# Substitutions in a minibinder against Exported protein-related

Target, Exported protein-related (possibly a single domain): MISAKPVKISSNLIRFFSTNKEKILIVFHSRSGNTKKIAQEIQNKFKKEFETDLEEIKTEKRYSKLGIIFAAGKDAMTKKLTNIAPPQKDVSQYSTVVVGTPIWAWTITPAVRTYLESQKKKFKKTAFFCTFGSSGDQGTFQEMKKILNLDPISTLPITRKELRNKSYEQKMEKFIEKIKLNLEKK

Starting binder: MREVDDFARELYRRYPGNPEMRRLFRELFVEAMRRATSPEQRAEIVRKFREAVEDPDTFFPDD

Co-folded model of the target and the binder:
């Protein structure tokens, strides 16, 4: 009688199969590329262990001149929605959606507002990041929490100064680790 | 309106050679104050806009 020897699966393979069902979407709005750069760095750190997709929220409204930049601030400040391209990724297929925004007039952009309002029922878990000058991050995260009616796993505020001198890496590592730990609990 | 006049003086002090910047900030301040529904909201708007005049990074989209 030949007994089958159980195959010993390495701990790395077990973690891989366990986390293969955990999909992460990173969705963001970016006008000049700063928030996009951070979104790409976050994706690169996650995709070592998780299926991780990236989606930019596209809008046709452009703000390129000084007078138009003030219009962007007014639209954000007054909580306007805007036309965005239909999302390419289905939020309901992701266990965690990481949302990134620049801060306009102390809050989220109209594009991010439109995306969150339209997709909020499909969110399961979430985390937030933002890029900004010097203030407004906490109010921005509270607005995102309010729209989604979800507590974020973690938040990552990145100032212009931190972007320029690349001093955000420790904060980003802590942000990534909190999300990974949350995914391992299930 | 006293808050608008005070803000206009701060704009002139900060941006004496930039009338377009002064006009745009003033227009936004007036709009925000018009939408305020309480003294607490008006005070917060004054505080935020004074901060933005001194450090416009919190208001102008960098990204």
């Amino acid at each position: 009688m030949i007994s089958a020897k159980p195959v010993k699966i390495s701990s790395n393979l077990i973690r891989f199969f366990s986390t293969n069902k955990e999909k992460i979407l990173i969705v963001f709005h970016s006008r000049s590329g700063n928030t996009k750069k951070i979104a790409q760095e976050i994706q690169n750190k996650f995709k070592k262990e998780f299926e991780t997709d990236l989606e930019e929220i596209k809008t046709e409204k452009r703000y390129s001149k000084l007078g138009i930049i003030f219009a962007a601030g007014k639209d954000a400040m007054t909580k306007k929605l805007t036309n965005i391209a239909p999302p390419q990724k289905d939020v309901s297929q992701y266990s965690t959606v990481v949302v990134g925004t620049p801060i306009w007039a102390w809050t989220i952009t109209p594009a991010v507002r439109t995306y969150l309002e339209s997709q909020k029922k499909k969110f399961k878990k979430t985390a937030f990041f933002c890029t900004f000058g010097s203030s407004g991050d906490q109010g921005t995260f509270q607005e995102m929490k309010k729209i989604l009616n979800l507590d974020p796993i973690s938040t990552l505020p990145i100032t212009r100064k931190e972007l320029r001198n690349k001093s955000y890496e420790q904060k980003m590592e802590k942000f990534i680790e909190k999300i990974k730990l949350n995914l391992e609990k299930k | 309106m006293r808050e608008v006049d005070d803000f206009a003086r701060e704009l002139y002090r900060r941006y004496p050679g930039n009338p377009e910047m002064r006009r745009l900030f003033r227009e936004l301040f007036v709009e925000a104050m018009r939408r305020a529904t309480s003294p607490e909201q008006r005070a917060e708007i004054v505080r935020k806009f004074r901060e933005a005049v001194e450090d416009p990074d919190t208001f102008f989209p960098d990204d």

All structures and effects on binding reported here were computed, and none was measured in an experiment.

## Mutant 1: E20S and F60E

Computed binding went down sharply with E20S and F60E. Binder E20, in helix 2, had no steady target contact, whereas F60, in the C-terminal loop, lay against target L66, I69 and F70. The mutant could not be placed reliably on the target. Putting a carboxylate against that hydrophobic patch was the likelier cause.

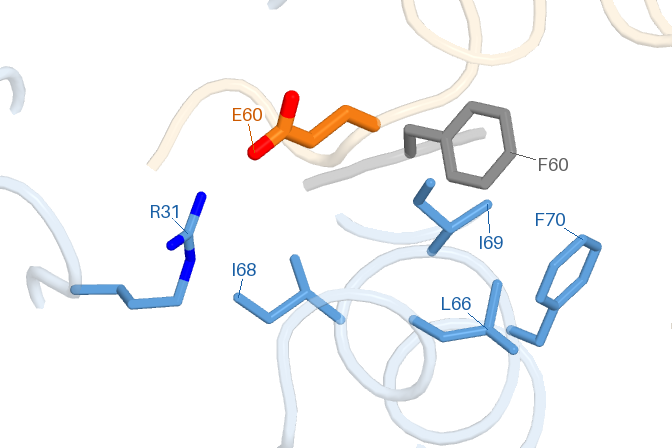
Binder F60E near target L66, I69 and F70, with the old side chain gray, the new one orange and target residues blue. Throughout, dashed lines are the polar contacts of just the one model drawn; the text counts only contacts that most of the models share.

## Mutant 2: E20V and L24Q

E20V with L24Q left the modelled interaction essentially unchanged, and the starting design was retained. Binder position 20 still had no steady partner. Q24, also in helix 2, touched target F70 as leucine had, suggesting that this position tolerated a polar side chain.

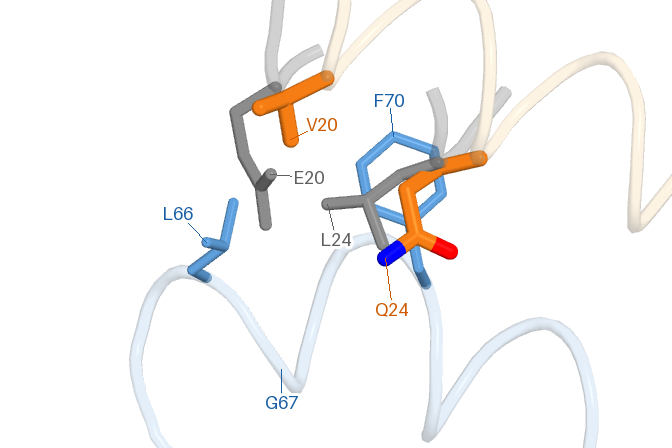
Binder L24Q and E20V with target L66, G67 and F70.

## Mutant 3: F25S and L28Q

The calculation strongly disfavored F25S with L28Q. In helix 2, binder F25 had contacted target F70, and L28 had reached both F70 and K74. No dependable binding arrangement emerged, probably because two polar replacements removed much of the helix's nonpolar face.

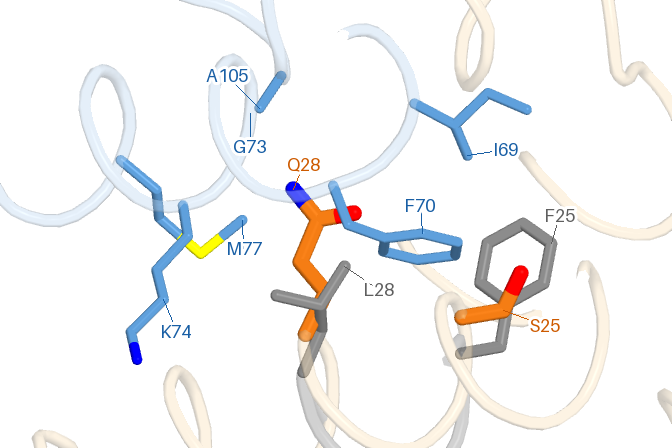
Binder L28Q and F25S with target F70, K74 and M77.

## Mutant 4: D62Y and D63W

D62Y and D63W, at the binder's C terminus, were predicted to destabilize the complex. D62 had formed a salt bridge with target R160, and D63 had hydrogen-bonded to target S30, S32, T35 and nearby backbone. Y62 lost the salt bridge. W63 reached target F132 and L163 but gave up most of the hydrogen bonds, and the added bulk apparently could not compensate in this polar pocket.

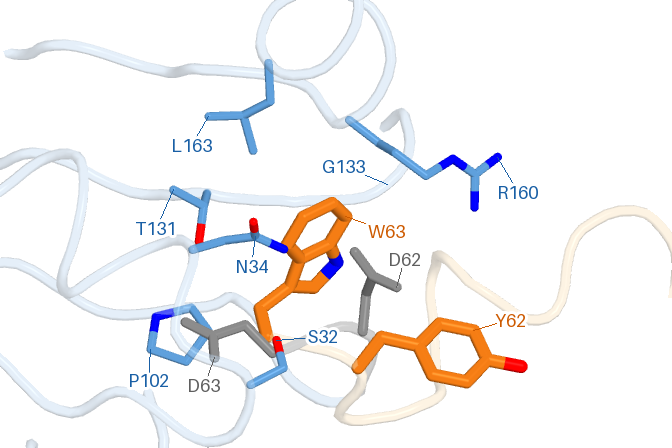
Binder D63W and D62Y with target S32, N34, R160 and L163.

## Mutant 5: F25W and D62S

Computed binding went up with F25W and D62S, making this the best design so far. Binder W25 kept the contact with target F70 using a larger ring. S62 lost the salt bridge to target R160 but hydrogen-bonded to the backbone of target T131 and F132, perhaps because a small hydroxyl side chain fitted closer. Nearby, the backbones of binder D57 and F60 gained hydrogen bonds to R160, while F60 left target F70. The two substitutions' contributions could not be separated.

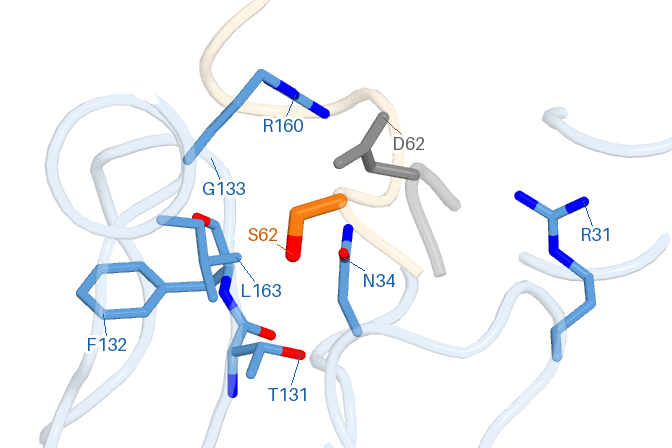
Binder D62S with target N34, T131, F132 and R160.

## Mutant 6: L28Y and F59Q

With L28Y and F59Q, the mutant was expected to be a much weaker binder than the best design so far. Binder L28 had rested on target K74 and M77, and loop residue F59 on target I69, A105 and W106. The mutant's position on the target was uncertain. Tyrosine may have crowded the first site, or glutamine may have covered the second, hydrophobic one poorly.

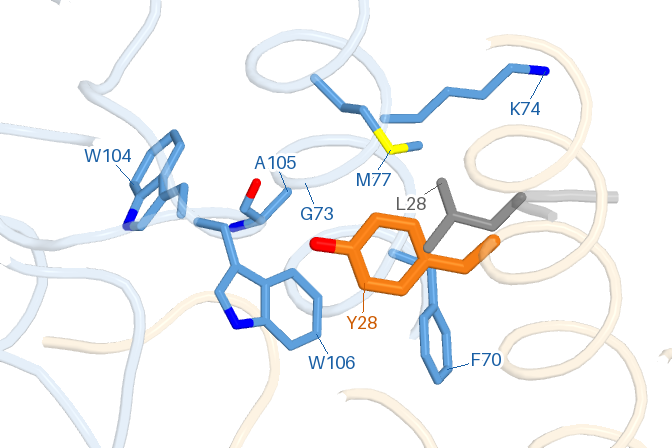
Binder L28Y with target F70, K74 and M77.

## Mutant 7: F49I and F60M

The modelled interaction got far weaker after F49I and F60M. Binder I49, in helix 3, still met target W106, and M60 still met target I69. However, the backbone hydrogen bonds from binder positions 57 and 60 to target R160 disappeared. The aromatic rings may have held the loop in place better than their nonaromatic replacements.

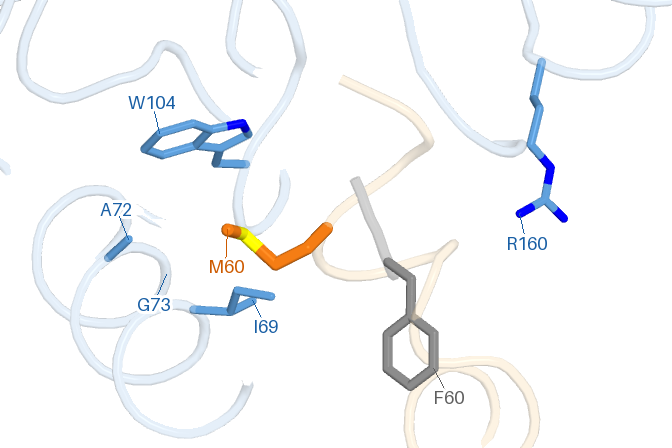
Binder F60M with target I69, W104 and R160.

## Mutant 8: L24E and E51A

L24E and E51A made no appreciable difference to computed binding and were not carried forward. Binder E24 remained against target F70, so this position seemed to accept even a charge. Position 51, in helix 3, had no lasting target contact as either residue.

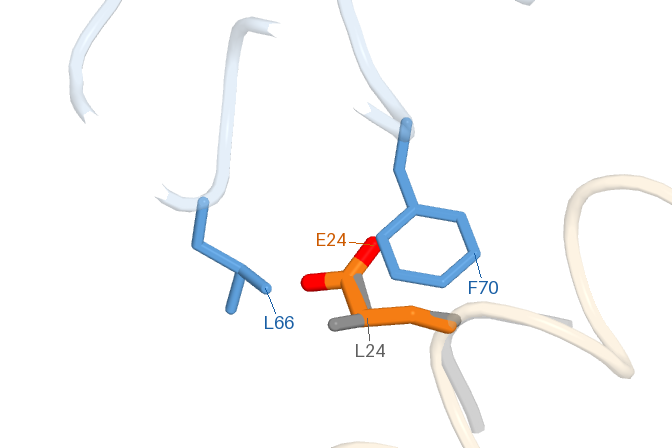
Binder L24E with target L66 and F70.

## Mutant 9: K48L and F49M

K48L with F49M was predicted to destabilize the complex severely. Both original helix 3 residues had leaned on target W106, and the mutant yielded no trustworthy model of the complex. Lysine's long chain and phenylalanine's ring can each lie along an indole, and hydrophobicity alone did not seem to replace that fit.

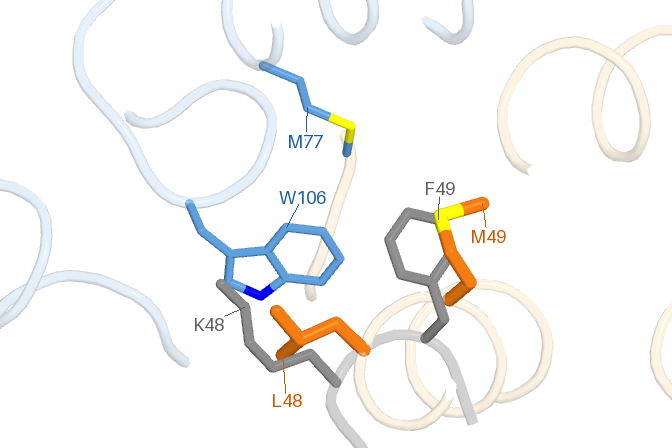
Binder F49M and K48L with target M77 and W106.

## Mutant 10: E31I and T58R

The calculation favored E31I with T58R, and this mutant became the best design so far. In helix 2, binder I31 kept the contact with target K74 but lost T78. In the loop, T58 had only grazed the target, whereas R58 lay against target S135 and made backbone hydrogen bonds to W106 and S135. Binder D57 traded its backbone bond to target R160 for one to S134 and also contacted G133. A better-seated loop could explain the gain, though I31 may have contributed.

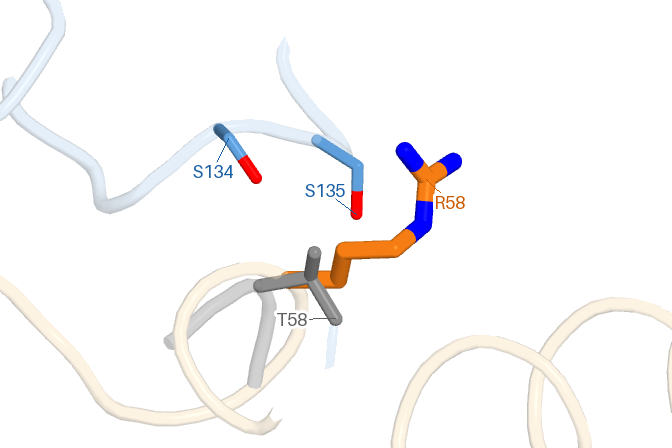
Binder T58R with target S134 and S135.

## Mutant 11: P61E and S62V

Computed binding fell steeply with P61E and S62V. Binder E61 gained a salt bridge to target R160 but lost proline's contacts with target I69 and W104. V62, lacking a hydroxyl, no longer hydrogen-bonded to the backbone of target F132. Binder A32 and F49 also lost target M77, suggesting that the disturbance spread beyond the loop.

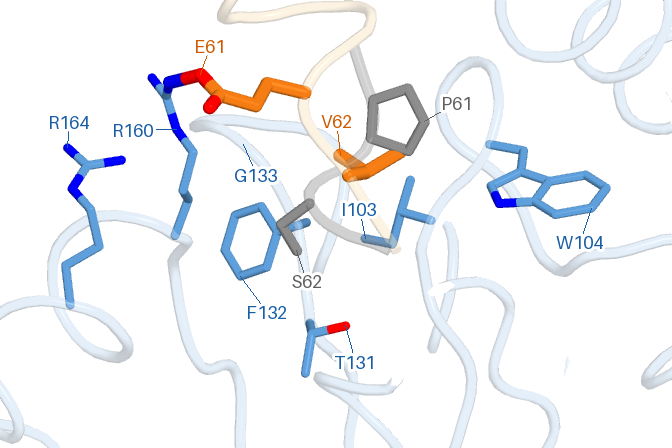
Binder S62V and P61E with target W104, F132 and R160.

## Mutant 12: L24I and F59V

L24I and F59V were heavily disfavored by the calculation. Binder I24 preserved the contact with target F70. V59 still touched target W106 but no longer reached A105, and binder D57 lost its hold on target G133 and S134. Since position 24 had appeared tolerant, the smaller side chain at 59 was the more plausible cause.

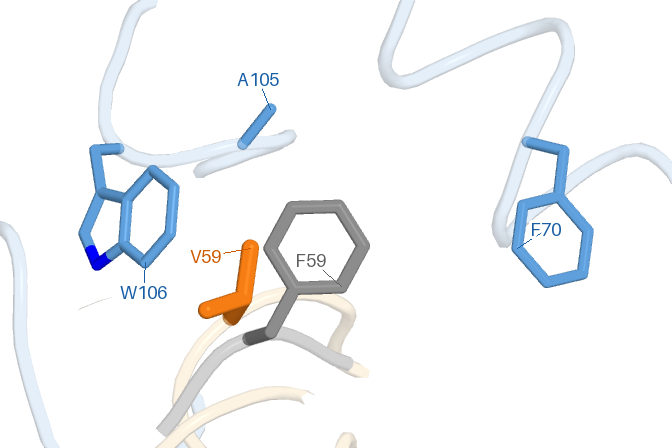
Binder F59V with target F70, A105 and W106.

## Mutant 13: L24E and R35M

L24E with R35M was predicted to stabilize the complex, and both were carried into the best design so far. Binder E24 again contacted target F70. R35, in helix 2, had hydrogen-bonded to the backbone of target M77 but sat near the like charge of target K79. Neutral M35 removed that repulsion and nestled against M77 and T78. L24E had changed little alongside E51A, which pointed toward R35M, although it was never tested alone.

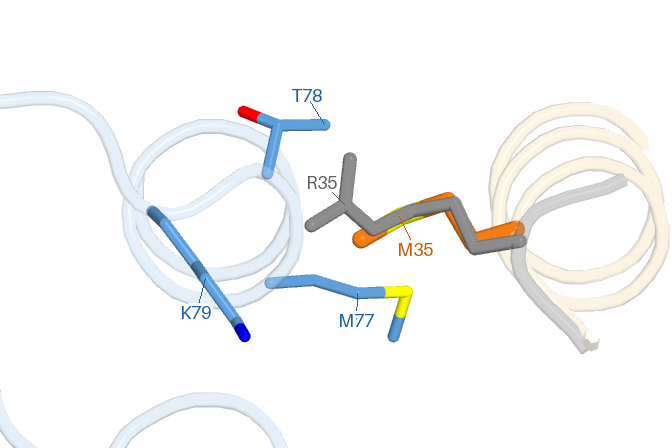
Binder R35M with target M77, T78 and K79.

## Mutant 14: K48R and E54I

K48R and E54I made the modelled interaction much weaker. Binder R48 stayed on target W106, and position 54, in helix 3, had no steady target contact before or after. Binder D57 nevertheless lost its contacts with target G133 and S134. The loop may have shifted, but the local contacts did not show why.

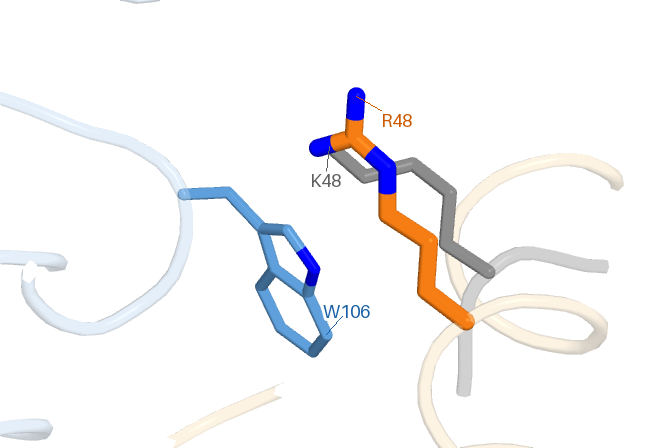
Binder K48R with target W106.

## Mutant 15: M21I and K48R

The M21I and K48R mutant was expected to be a weaker binder. Binder M21, in helix 2, had lain against target F70, which the shorter, branched isoleucine only brushed. R48 still contacted target W106. Reduced reach at position 21 was a reasonable explanation, but a cost from arginine could not be excluded.

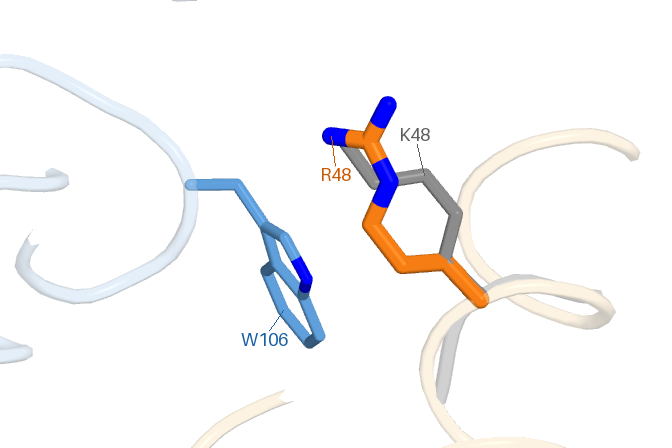
Binder K48R beside target W106.

## Mutant 16: K48R and F60A

Computed binding went down with K48R and F60A. Binder A60 kept its backbone hydrogen bond to target R160 but could not reach target I69, probably leaving that nonpolar surface less covered. R48 remained on target W106, while binder A52 lost it, and binder D57 lost its backbone-to-backbone bond with target S134.

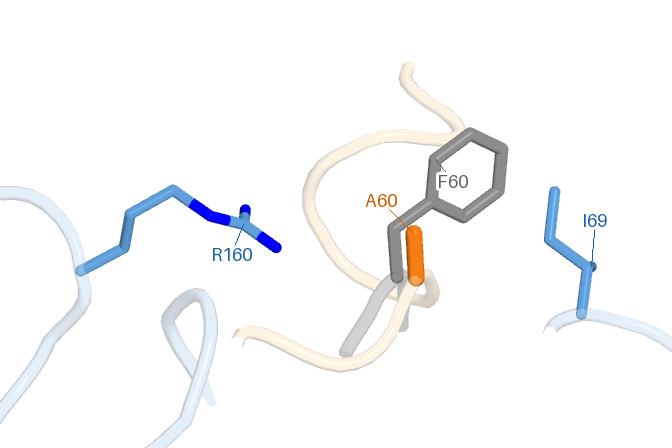
Binder F60A with target I69 and R160.

## Mutant 17: K48R and D57A

The calculation disfavored K48R with D57A by a wide margin. Binder R48 again touched target W106. A57 lost aspartate's salt bridge to target R160 and the backbone bonds to S134, and neighboring binder R58 came away from target S134 and S135. The carboxylate may therefore have anchored this whole stretch of loop.

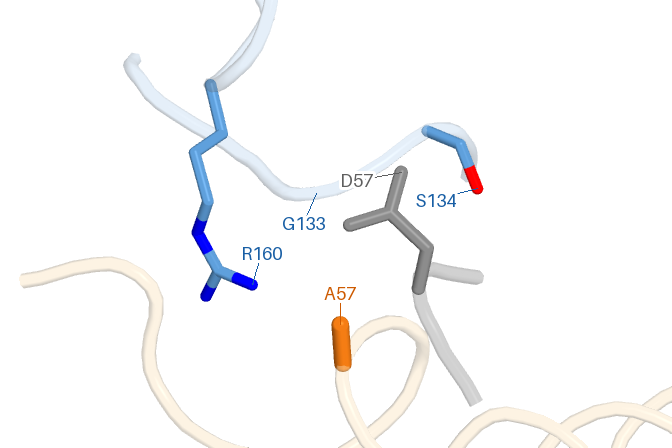
Binder D57A with target G133, S134 and R160.

## Mutant 18: Y12E and K48R

Y12E and K48R were predicted to destabilize the complex greatly. Binder position 12, in helix 1, had no steady target contact as either residue, and R48 kept target W106. Yet binder D57 lost target G133, and P61 lost target I69. Y12 may have supported the binder's fold, but every mutant containing K48R had lost computed binding, so arginine could also have been responsible.

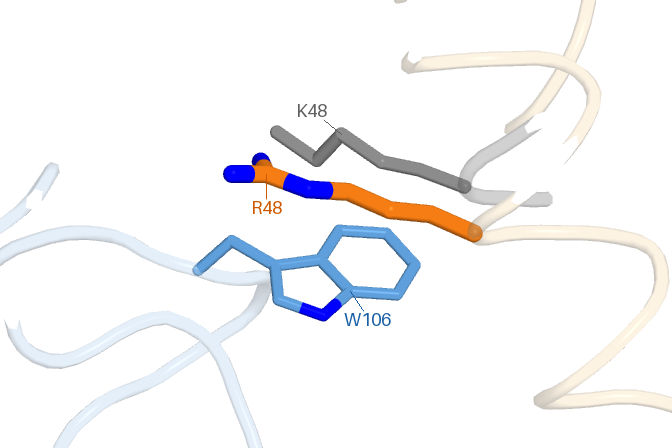
Binder K48R next to target W106.

## The final design

Mutant 13 was the overall best and was expected to be a much stronger binder than the starting design. It carried L24E, F25W, E31I, R35M, T58R and D62S, and its interface was modelled with confidence.

Final binder: MREVDDFARELYRRYPGNPEMRREWRELFVIAMRMATSPEQRAEIVRKFREAVEDPDRFFPSD

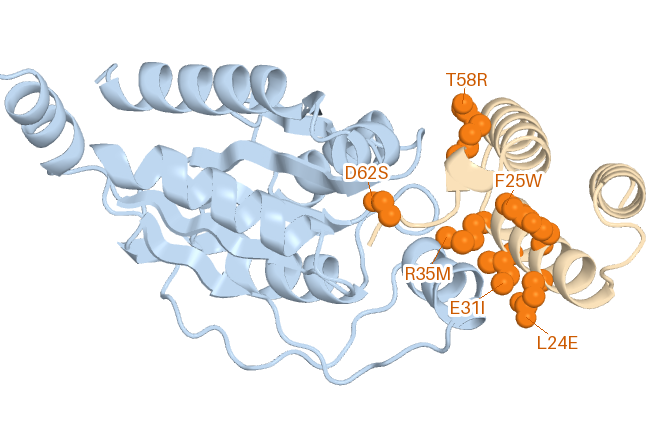
The final complex, with the target pale blue, the binder pale orange and side chains that differ from the start as orange spheres.

## What the predictions favored

Because substitutions came in pairs, these preferences were inferred. Along helix 2, the predictions favored nonpolar side chains facing target F70, K74, M77 and T78: methionine at binder position 21, an aromatic ring at 25, leucine at 28, isoleucine at 31 and an uncharged residue at 35, near target K79. Position 24 accepted varied chemistry. In helix 3, binder K48, F49 and A52 covered target W106.

In the C-terminal loop, the predictions favored binder D57 paired with target R160, R58 against target S135, and F59, F60 and P61 over the hydrophobic surface of target I69, W104, A105 and W106. At the tip, they favored a small hydrogen-bonding residue at 62 and aspartate at 63, in the polar pocket around target S30 to T35.

The changes to avoid were those found in disfavored mutants: replacing the phenylalanines at binder positions 49, 59 and 60 with smaller or polar residues, replacing K48 or P61, removing the charge at 57, and putting bulky or hydrophobic side chains at 62 and 63.